Side chain replacements in a minibinder against an RlmI-like PUA domain-containing protein

The target, an RlmI-like PUA domain-containing protein from Bacillota, had this sequence: MTDAYITLKKGGGRTLKAGGAWIYDNEIDSVTGDVADGELVHVHDFDGYYMGIGFINRKSKITVRMMSRVKGTQIDDAFIKMRVKNAIDYRMAVIKEEDRSAFRVIFGEADWLPGIVIDKFADILVVQSLALGIDKFKLKIVEFAREILGEYGYNIRGVYERSDAKVRDLEGMPRIKGFIGDEFETKVQIEENGVRYIVDVQDGQKTGFFP

The starting binder, 94 residues long, had this sequence: HRRWVLVDIEARGPGLSAGEVERALRQAGLPMIPLAAAAMDDDDDDDVFLVLAEVEVDSDLSDEEVEEEVREALEEAFEAAGRDDVEIEVEINH

Here is the predicted structure of the unmutated complex.
Amino acid sequence: MTDAYITLKKGGGRTLKAGGAWIYDNEIDSVTGDVADGELVHVHDFDGYYMGIGFINRKSKITVRMMSRVKGTQIDDAFIKMRVKNAIDYRMAVIKEEDRSAFRVIFGEADWLPGIVIDKFADILVVQSLALGIDKFKLKIVEFAREILGEYGYNIRGVYERSDAKVRDLEGMPRIKGFIGDEFETKVQIEENGVRYIVDVQDGQKTGFFP
Amino acid sequence: HRRWVLVDIEARGPGLSAGEVERALRQAGLPMIPLAAAAMDDDDDDDVFLVLAEVEVDSDLSDEEVEEEVREALEEAFEAAGRDDVEIEVEINH
């Protein structure tokens, strides 16, 4: 766990104080301690008040992406699994069983997993990893999502990554598309309101189903 | 005969804020769902936001027509908010 921290300028952290997750480069007064891009930093307000912990990337104007506002949080496997479980438990509570053919499993900042999006299409997951820090947890997040979905009876047979958005350029990451693990047939049938659709998960375009 | 299309959106303007971009995405005349964003400074005081978003459009549109419709919808939303100085580029993410 890091002992590095940033200190915000007076008046800084406006998005964070409004309930968001981002700290911009021009809100940071100083960085104390040794830390590389993609690693964790603690965040202190200008007067020393503890604001939380997040991933730093100084290549980006969105310089810190917050993971937790709770002092003492350890960003480890158990913590990440809890966040993935929270996201999936929520969906199982609000999405009717007949509507679970395809849905968004993890929705980045909305699930306090900034920069990662996971969609389910039948028994396939599609992953988009869009920020440097969370990218280091991508494979574990996928593993936990498969495990937890499986506990609900949804057995995932394959995972495809579509991490080729331009936002990765500004995060200092190469664009990536491909299978995580074994190759599989990428056309899958889903159902929405009793209507069956074929979706090719390699294709970035979608038709007639969920956000 | 509607479809969702994944697009990379670039919004560029002087003093452009995340809040202004978020509002424009919500108020555009097309359903848009932002997935991720990144930001940088440009050469000369412009702020640049990249947004990966899903947009619902008419399924009959060509790729070029989709890009133009999204760009126009966002330009109109920015203009309605008093920002006629924001440049928008849109590219379908295949």

The site on the target combined hydrophobic side chains (Trp22, Tyr24, Ile62, Phe107, Leu130, Val167 and Leu170) with basic ones (Lys61, Arg65, Arg104, Arg162, Lys166 and Lys206). The binder met it mainly with its first three strands and its C-terminal end. All structures and binding effects described here were computed, not measured.

Trial 1 changed aspartate 47 to asparagine in the binder's third strand, where Asp47 formed a salt bridge with target Lys61. Predicted affinity moved sharply downward, and the model could not place the binder reliably. Asparagine is similar in shape but neutral, so the negative charge probably mattered.

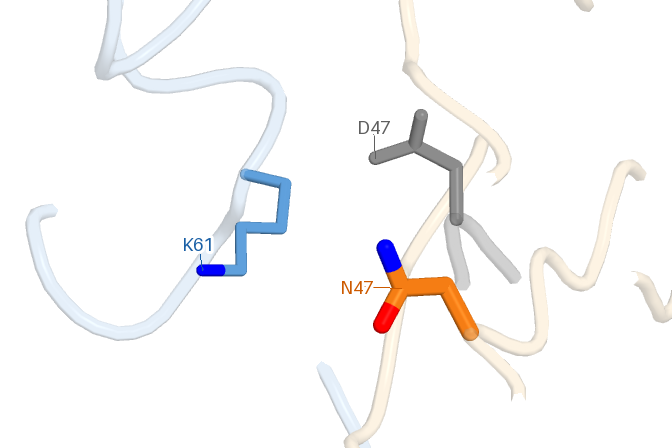
Aspartate 47 to asparagine beside target Lys61, with the old side chain gray, the new one orange and target residues blue. In every panel, a dashed line is a polar contact in that particular model; some don't hold up in repeat predictions, and the text doesn't count them.

Trial 2 changed alanine 18 to leucine in the first helix, where Ala18 rested against target Tyr24. The model expected greatly diminished binding and found no dependable arrangement of the complex. There may have been room for little more than a methyl group beside the ring.

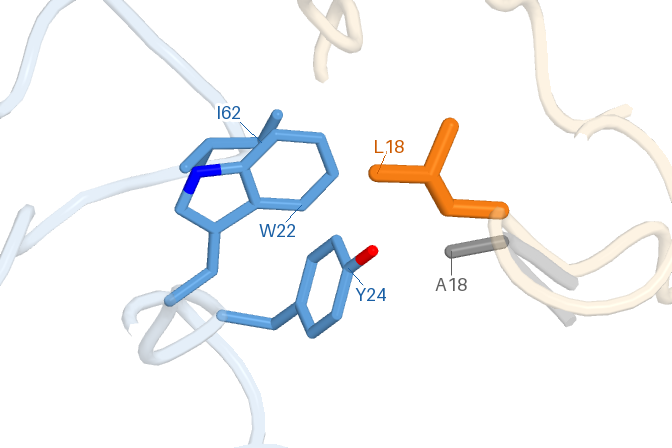
Alanine 18 to leucine, overlaid on the earlier design's pose, with target Trp22, Tyr24 and Ile62.

Trial 3 changed alanine 37 to methionine in the second strand. Ala37 touched target Trp22, and its backbone hydrogen-bonded to target Arg65. The predicted outcome was a loss of affinity. Met37 reached both Trp22 and Ile62, but the binder shifted. The Arg65 bond passed to binder Leu35 and, despite some new contacts, others with target Lys166, Val167 and Leu170 were lost. The longer side chain apparently fitted only at a cost elsewhere.

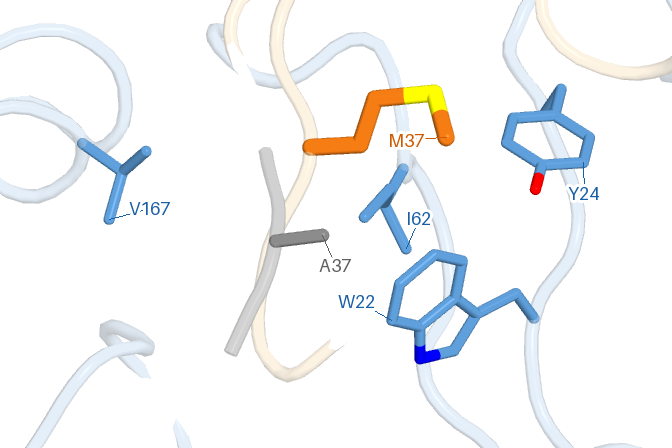
Alanine 37 to methionine, with target Trp22, Tyr24, Ile62 and Val167.

Trial 4 combined alanine 37 to methionine with alanine 39 to glycine. Ala37 lay against target Trp22, while Ala39, on the same strand, touched target Lys61 and shared a backbone hydrogen bond with it. The modelled interaction was far stronger than that of the best design so far, and both replacements were kept. Met37 contacted Trp22 and Ile62 with its Arg65 bond intact, and Gly39 retained the bond to Lys61. Removing the methyl group probably let the strand settle with methionine in place, although glycine was not tested alone.

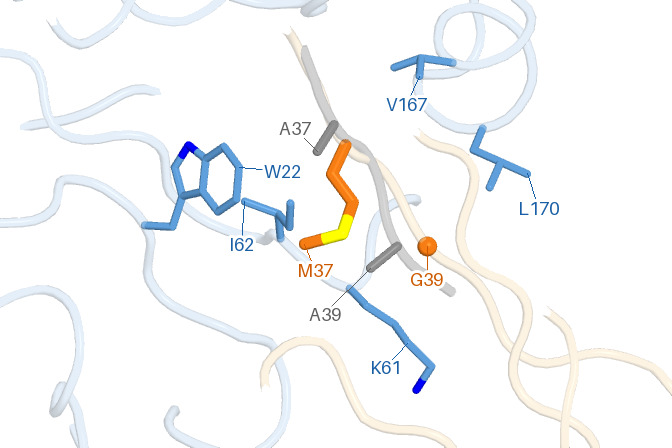
Alanine 37 to methionine and alanine 39 to glycine, with target Trp22, Lys61, Ile62, Val167 and Leu170.

Trial 5 changed methionine 37 to leucine and glycine 39 to isoleucine, the residues touching target Trp22 and Ile62 and bonding to target Arg65 and Lys61. The design ended up a much weaker predicted binder, with no reliable placement. Either branched side chain could have crowded the strand.

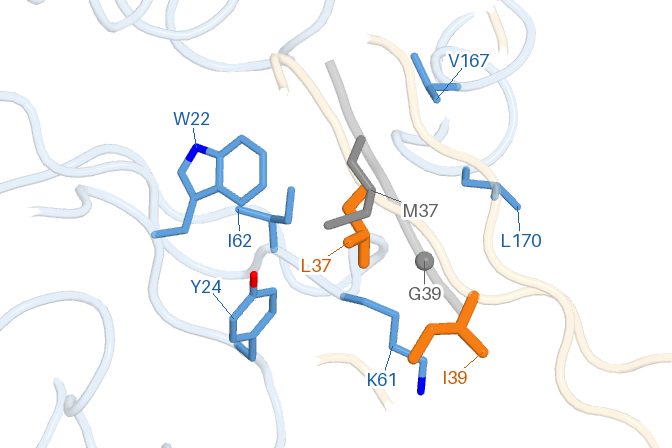
Methionine 37 to leucine and glycine 39 to isoleucine, with target Trp22, Tyr24, Lys61, Ile62, Val167 and Leu170.

Trial 6 changed leucine 6 to glutamine in the first strand, where Leu6 only grazed target Gln128. Computed affinity moved downward. Gln6 gained side chain contact and a backbone hydrogen bond with target Lys206, so the contacts did not explain the decline.

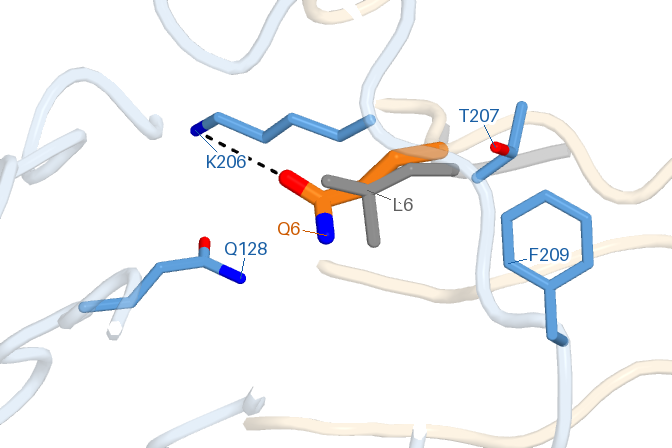
Leucine 6 to glutamine, with target Gln128, Lys206, Thr207 and Phe209.

Trial 7 paired leucine 6 to glutamine with aspartate 8 to glutamate. Leu6 brushed target Gln128, while Asp8, also in the first strand, touched target Lys166 and hydrogen-bonded to its backbone. The model expected diminished binding. Gln6 bonded to Gln128 and Glu8 kept the Lys166 contacts, but the second strand lost its backbone bonds to target Arg65 and Lys61, and binder Asp41 lost its salt bridge to Lys61. Those losses may have outweighed the new bond; glutamine alone had already lowered the prediction.

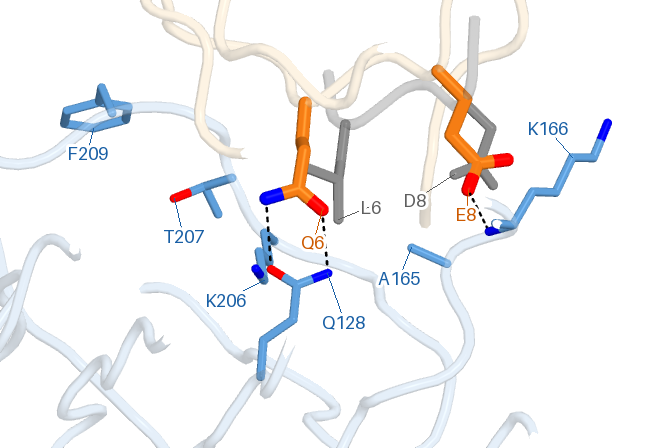
Leucine 6 to glutamine and aspartate 8 to glutamate, with target residues including Gln128, Lys166 and Lys206.

Trial 8 changed alanine 36 to valine in the second strand, where Ala36 touched target Leu130. The prediction was essentially no change in affinity, and alanine stayed. Val36 also reached target Val167, but the extra hydrophobic contact seemed to add little.

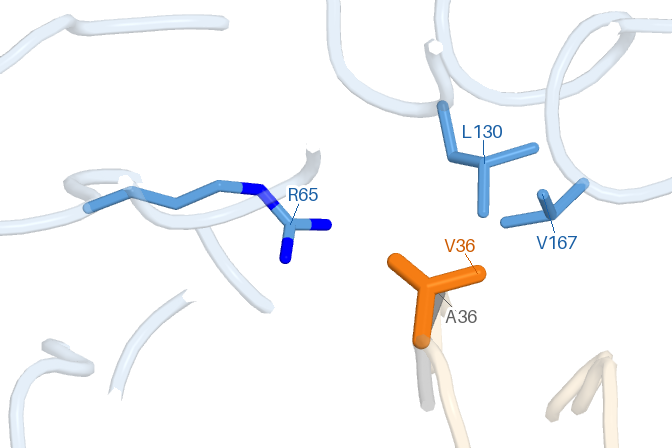
Alanine 36 to valine, with target Arg65, Leu130 and Val167.

Trial 9 changed alanine 36 to glycine, removing the methyl group that met target Leu130. The modelled interaction was stronger than that of the best design so far, and glycine was carried forward. Gly36 made only faint contact with target Leu130 and Val167. Since valine had been tolerated, simple crowding was an unlikely explanation; glycine's backbone freedom may have helped the strand fit.

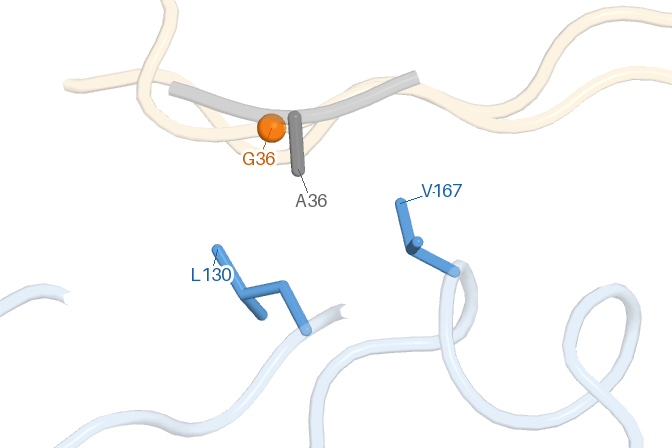
Alanine 36 to glycine, with target Leu130 and Val167.

Trial 10 changed asparagine 93 to aspartate in the C-terminal loop, where Asn93 hydrogen-bonded to target Arg162 and Asp164. The design came out a far weaker predicted binder. Asp93 formed a salt bridge with target Lys206 but put a negative charge beside Asp164, and hydrogen bonds to target Lys166 and Lys177 disappeared. Repulsion probably contributed, as did losing the amide, which can donate a hydrogen bond to a carboxylate.

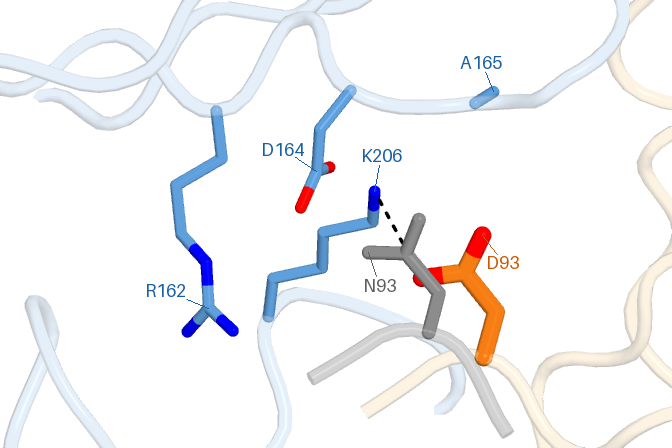
Asparagine 93 to aspartate, with target Arg162, Asp164, Ala165 and Lys206.

Trial 11 changed glycine 39 to leucine and asparagine 93 to tyrosine. Gly39 bonded to the backbone of target Lys61, and Asn93 to target Arg162 and Asp164. Predicted affinity fell steeply, and no trustworthy complex emerged. Both replacements added bulk, and their effects could not be separated.

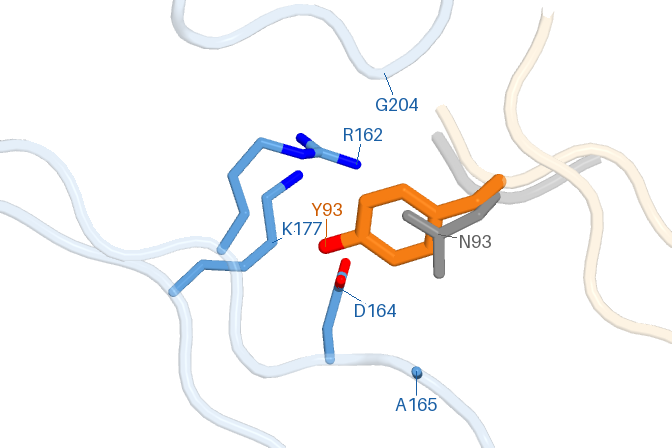
Asparagine 93 to tyrosine, overlaid on the earlier design's pose, with target residues including Arg162 and Asp164.

Trial 12 changed leucine 50 to alanine in the third strand, where Leu50 lay against target Lys166, Val167 and Leu170. The model expected improved binding, and alanine was kept. Ala50 still touched the same residues. Binder Glu10 gained a salt bridge to Lys166 and binder Ala38 reached target Glu171, although Asn93 lost its bond to target Arg162. The smaller side chain probably let the sheet approach this target helix more closely.

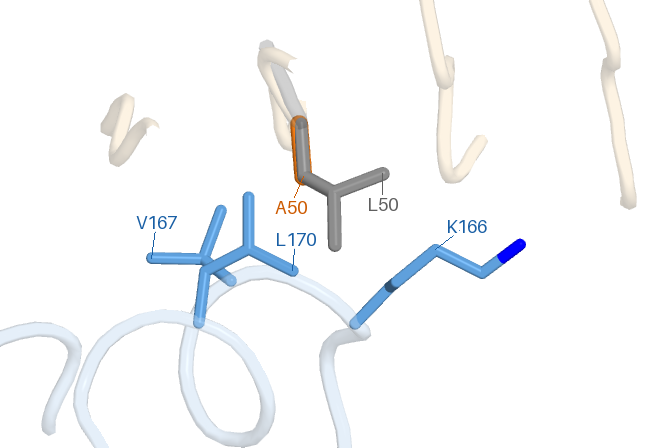
Leucine 50 to alanine, with target Lys166, Val167 and Leu170.

Trial 13 changed serine 17 to alanine and glycine 39 to valine. Ser17, in a loop, had no lasting target contact, while Gly39 bonded to the backbone of target Lys61. The predicted outcome was a loss of affinity. Ala17 stayed clear of the target, and Val39 kept the bond while touching Lys61 and Ile62. The first strand gained backbone bonds, but binder Ala38 lost contact with target Glu171, and binder Phe49 with Lys61. Valine was the likelier cause, though it was not isolated.

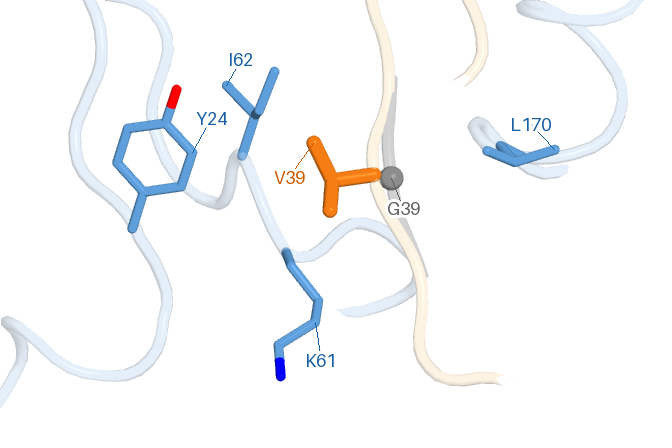
Glycine 39 to valine, with target Tyr24, Lys61, Ile62 and Leu170.

Trial 14 changed valine 5 to glutamine in the first strand, where Val5 just brushed target Gln205. The modelled interaction roughly matched that of the best design so far, which was retained. Gln5 made no consistent contact, suggesting a peripheral position.

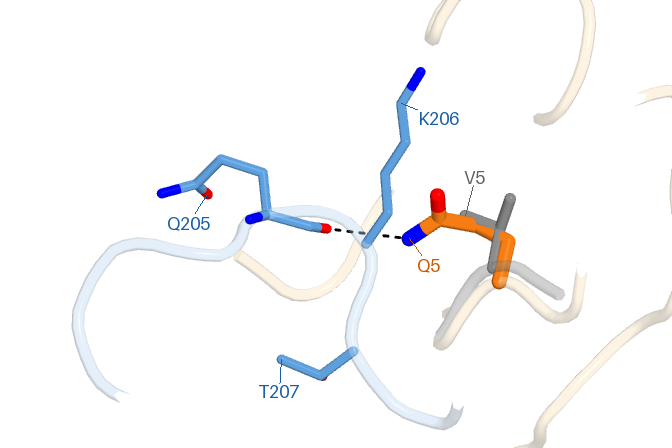
Valine 5 to glutamine, with target Gln205, Lys206 and Thr207.

Trial 15 changed glycine 39 to methionine, again at the backbone bond to target Lys61. The design ended up a much weaker predicted binder. Met39 preserved the bond and added contact with Lys61, so the contacts alone did not account for the drop. Together with the other variants here, it suggested that a side chain hindered close approach of the strand.

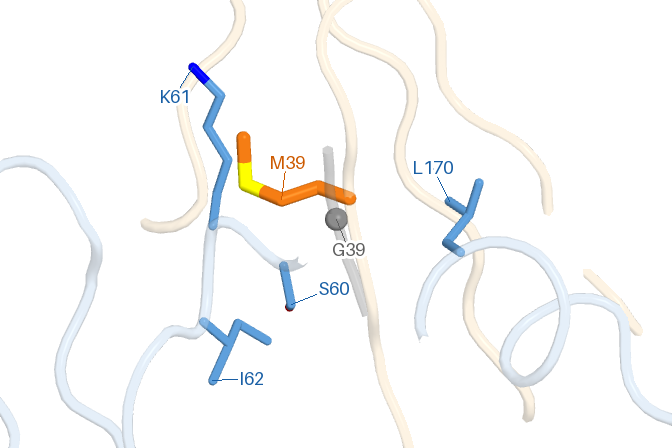
Glycine 39 to methionine, with target Ser60, Lys61, Ile62 and Leu170.

Trial 16 changed valine 5 to histidine, at the light contact with target Gln205. Computed affinity hardly moved, and valine stayed. His5 hydrogen-bonded to Gln205, and binder Asn93 regained its bond to target Arg162. Such bonds may bring little when they merely replace bonds to water.

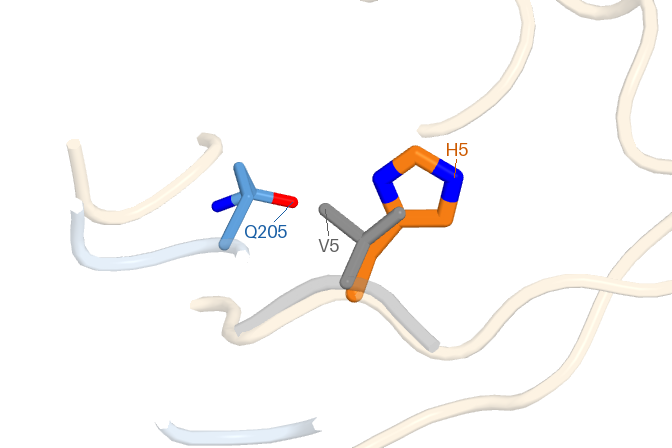
Valine 5 to histidine, with target Gln205.

Trial 17 changed aspartate 8 to lysine and alanine 18 to arginine. Asp8 touched target Ala165 and Lys166 and bonded to the latter's backbone, while Ala18 rested against target Tyr24. The model expected greatly diminished binding and could not settle on a placement. Positive charge near Lys166, bulk near Tyr24, or both could have been responsible.

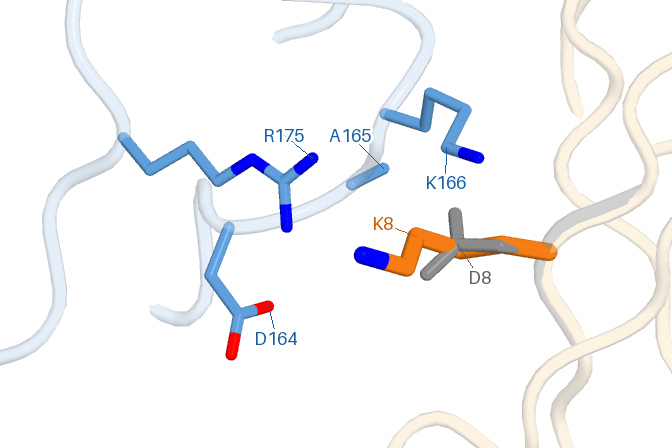
Aspartate 8 to lysine, overlaid on the earlier design's pose, with target Asp164, Ala165, Lys166 and Arg175.

The best design overall came from trial 12 and carried Gly36, Met37, Gly39 and Ala50. It was predicted to bind far better than the starting design, with a confidently modelled interface.

Its sequence was: HRRWVLVDIEARGPGLSAGEVERALRQAGLPMIPLGMAGMDDDDDDDVFAVLAEVEVDSDLSDEEVEEEVREALEEAFEAAGRDDVEIEVEINH

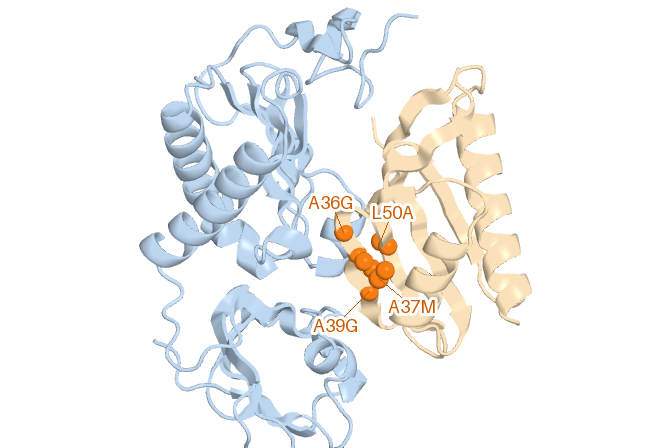
The final complex, with the target pale blue, the binder pale orange and side chains that differ from the start as orange spheres.

The predictions favored a closely fitting second strand, with binder Met37 against target Trp22 and Ile62, glycine at 36 and 39, and backbone bonds to target Arg65 and Lys61. They favored alanine at binder position 50, facing the target's Lys166 helix, and at 18, facing Tyr24. Binder Ile33, Leu35, Met40 and Leu52 supplied further hydrophobic contact but were never varied.

Among polar residues, the predictions favored acidic Asp47 opposite target Lys61 and neutral Asn93 beside target Asp164. Binder Asp8 and Glu10 engaged target Lys166, and Glu54 paired with target Arg104 and Lys206, though none was tested alone. Position 5 tolerated both polar replacements. The model disfavored added bulk at 18 or 39, glutamine at 6, loss of the charge at 47 and a negative charge at 93.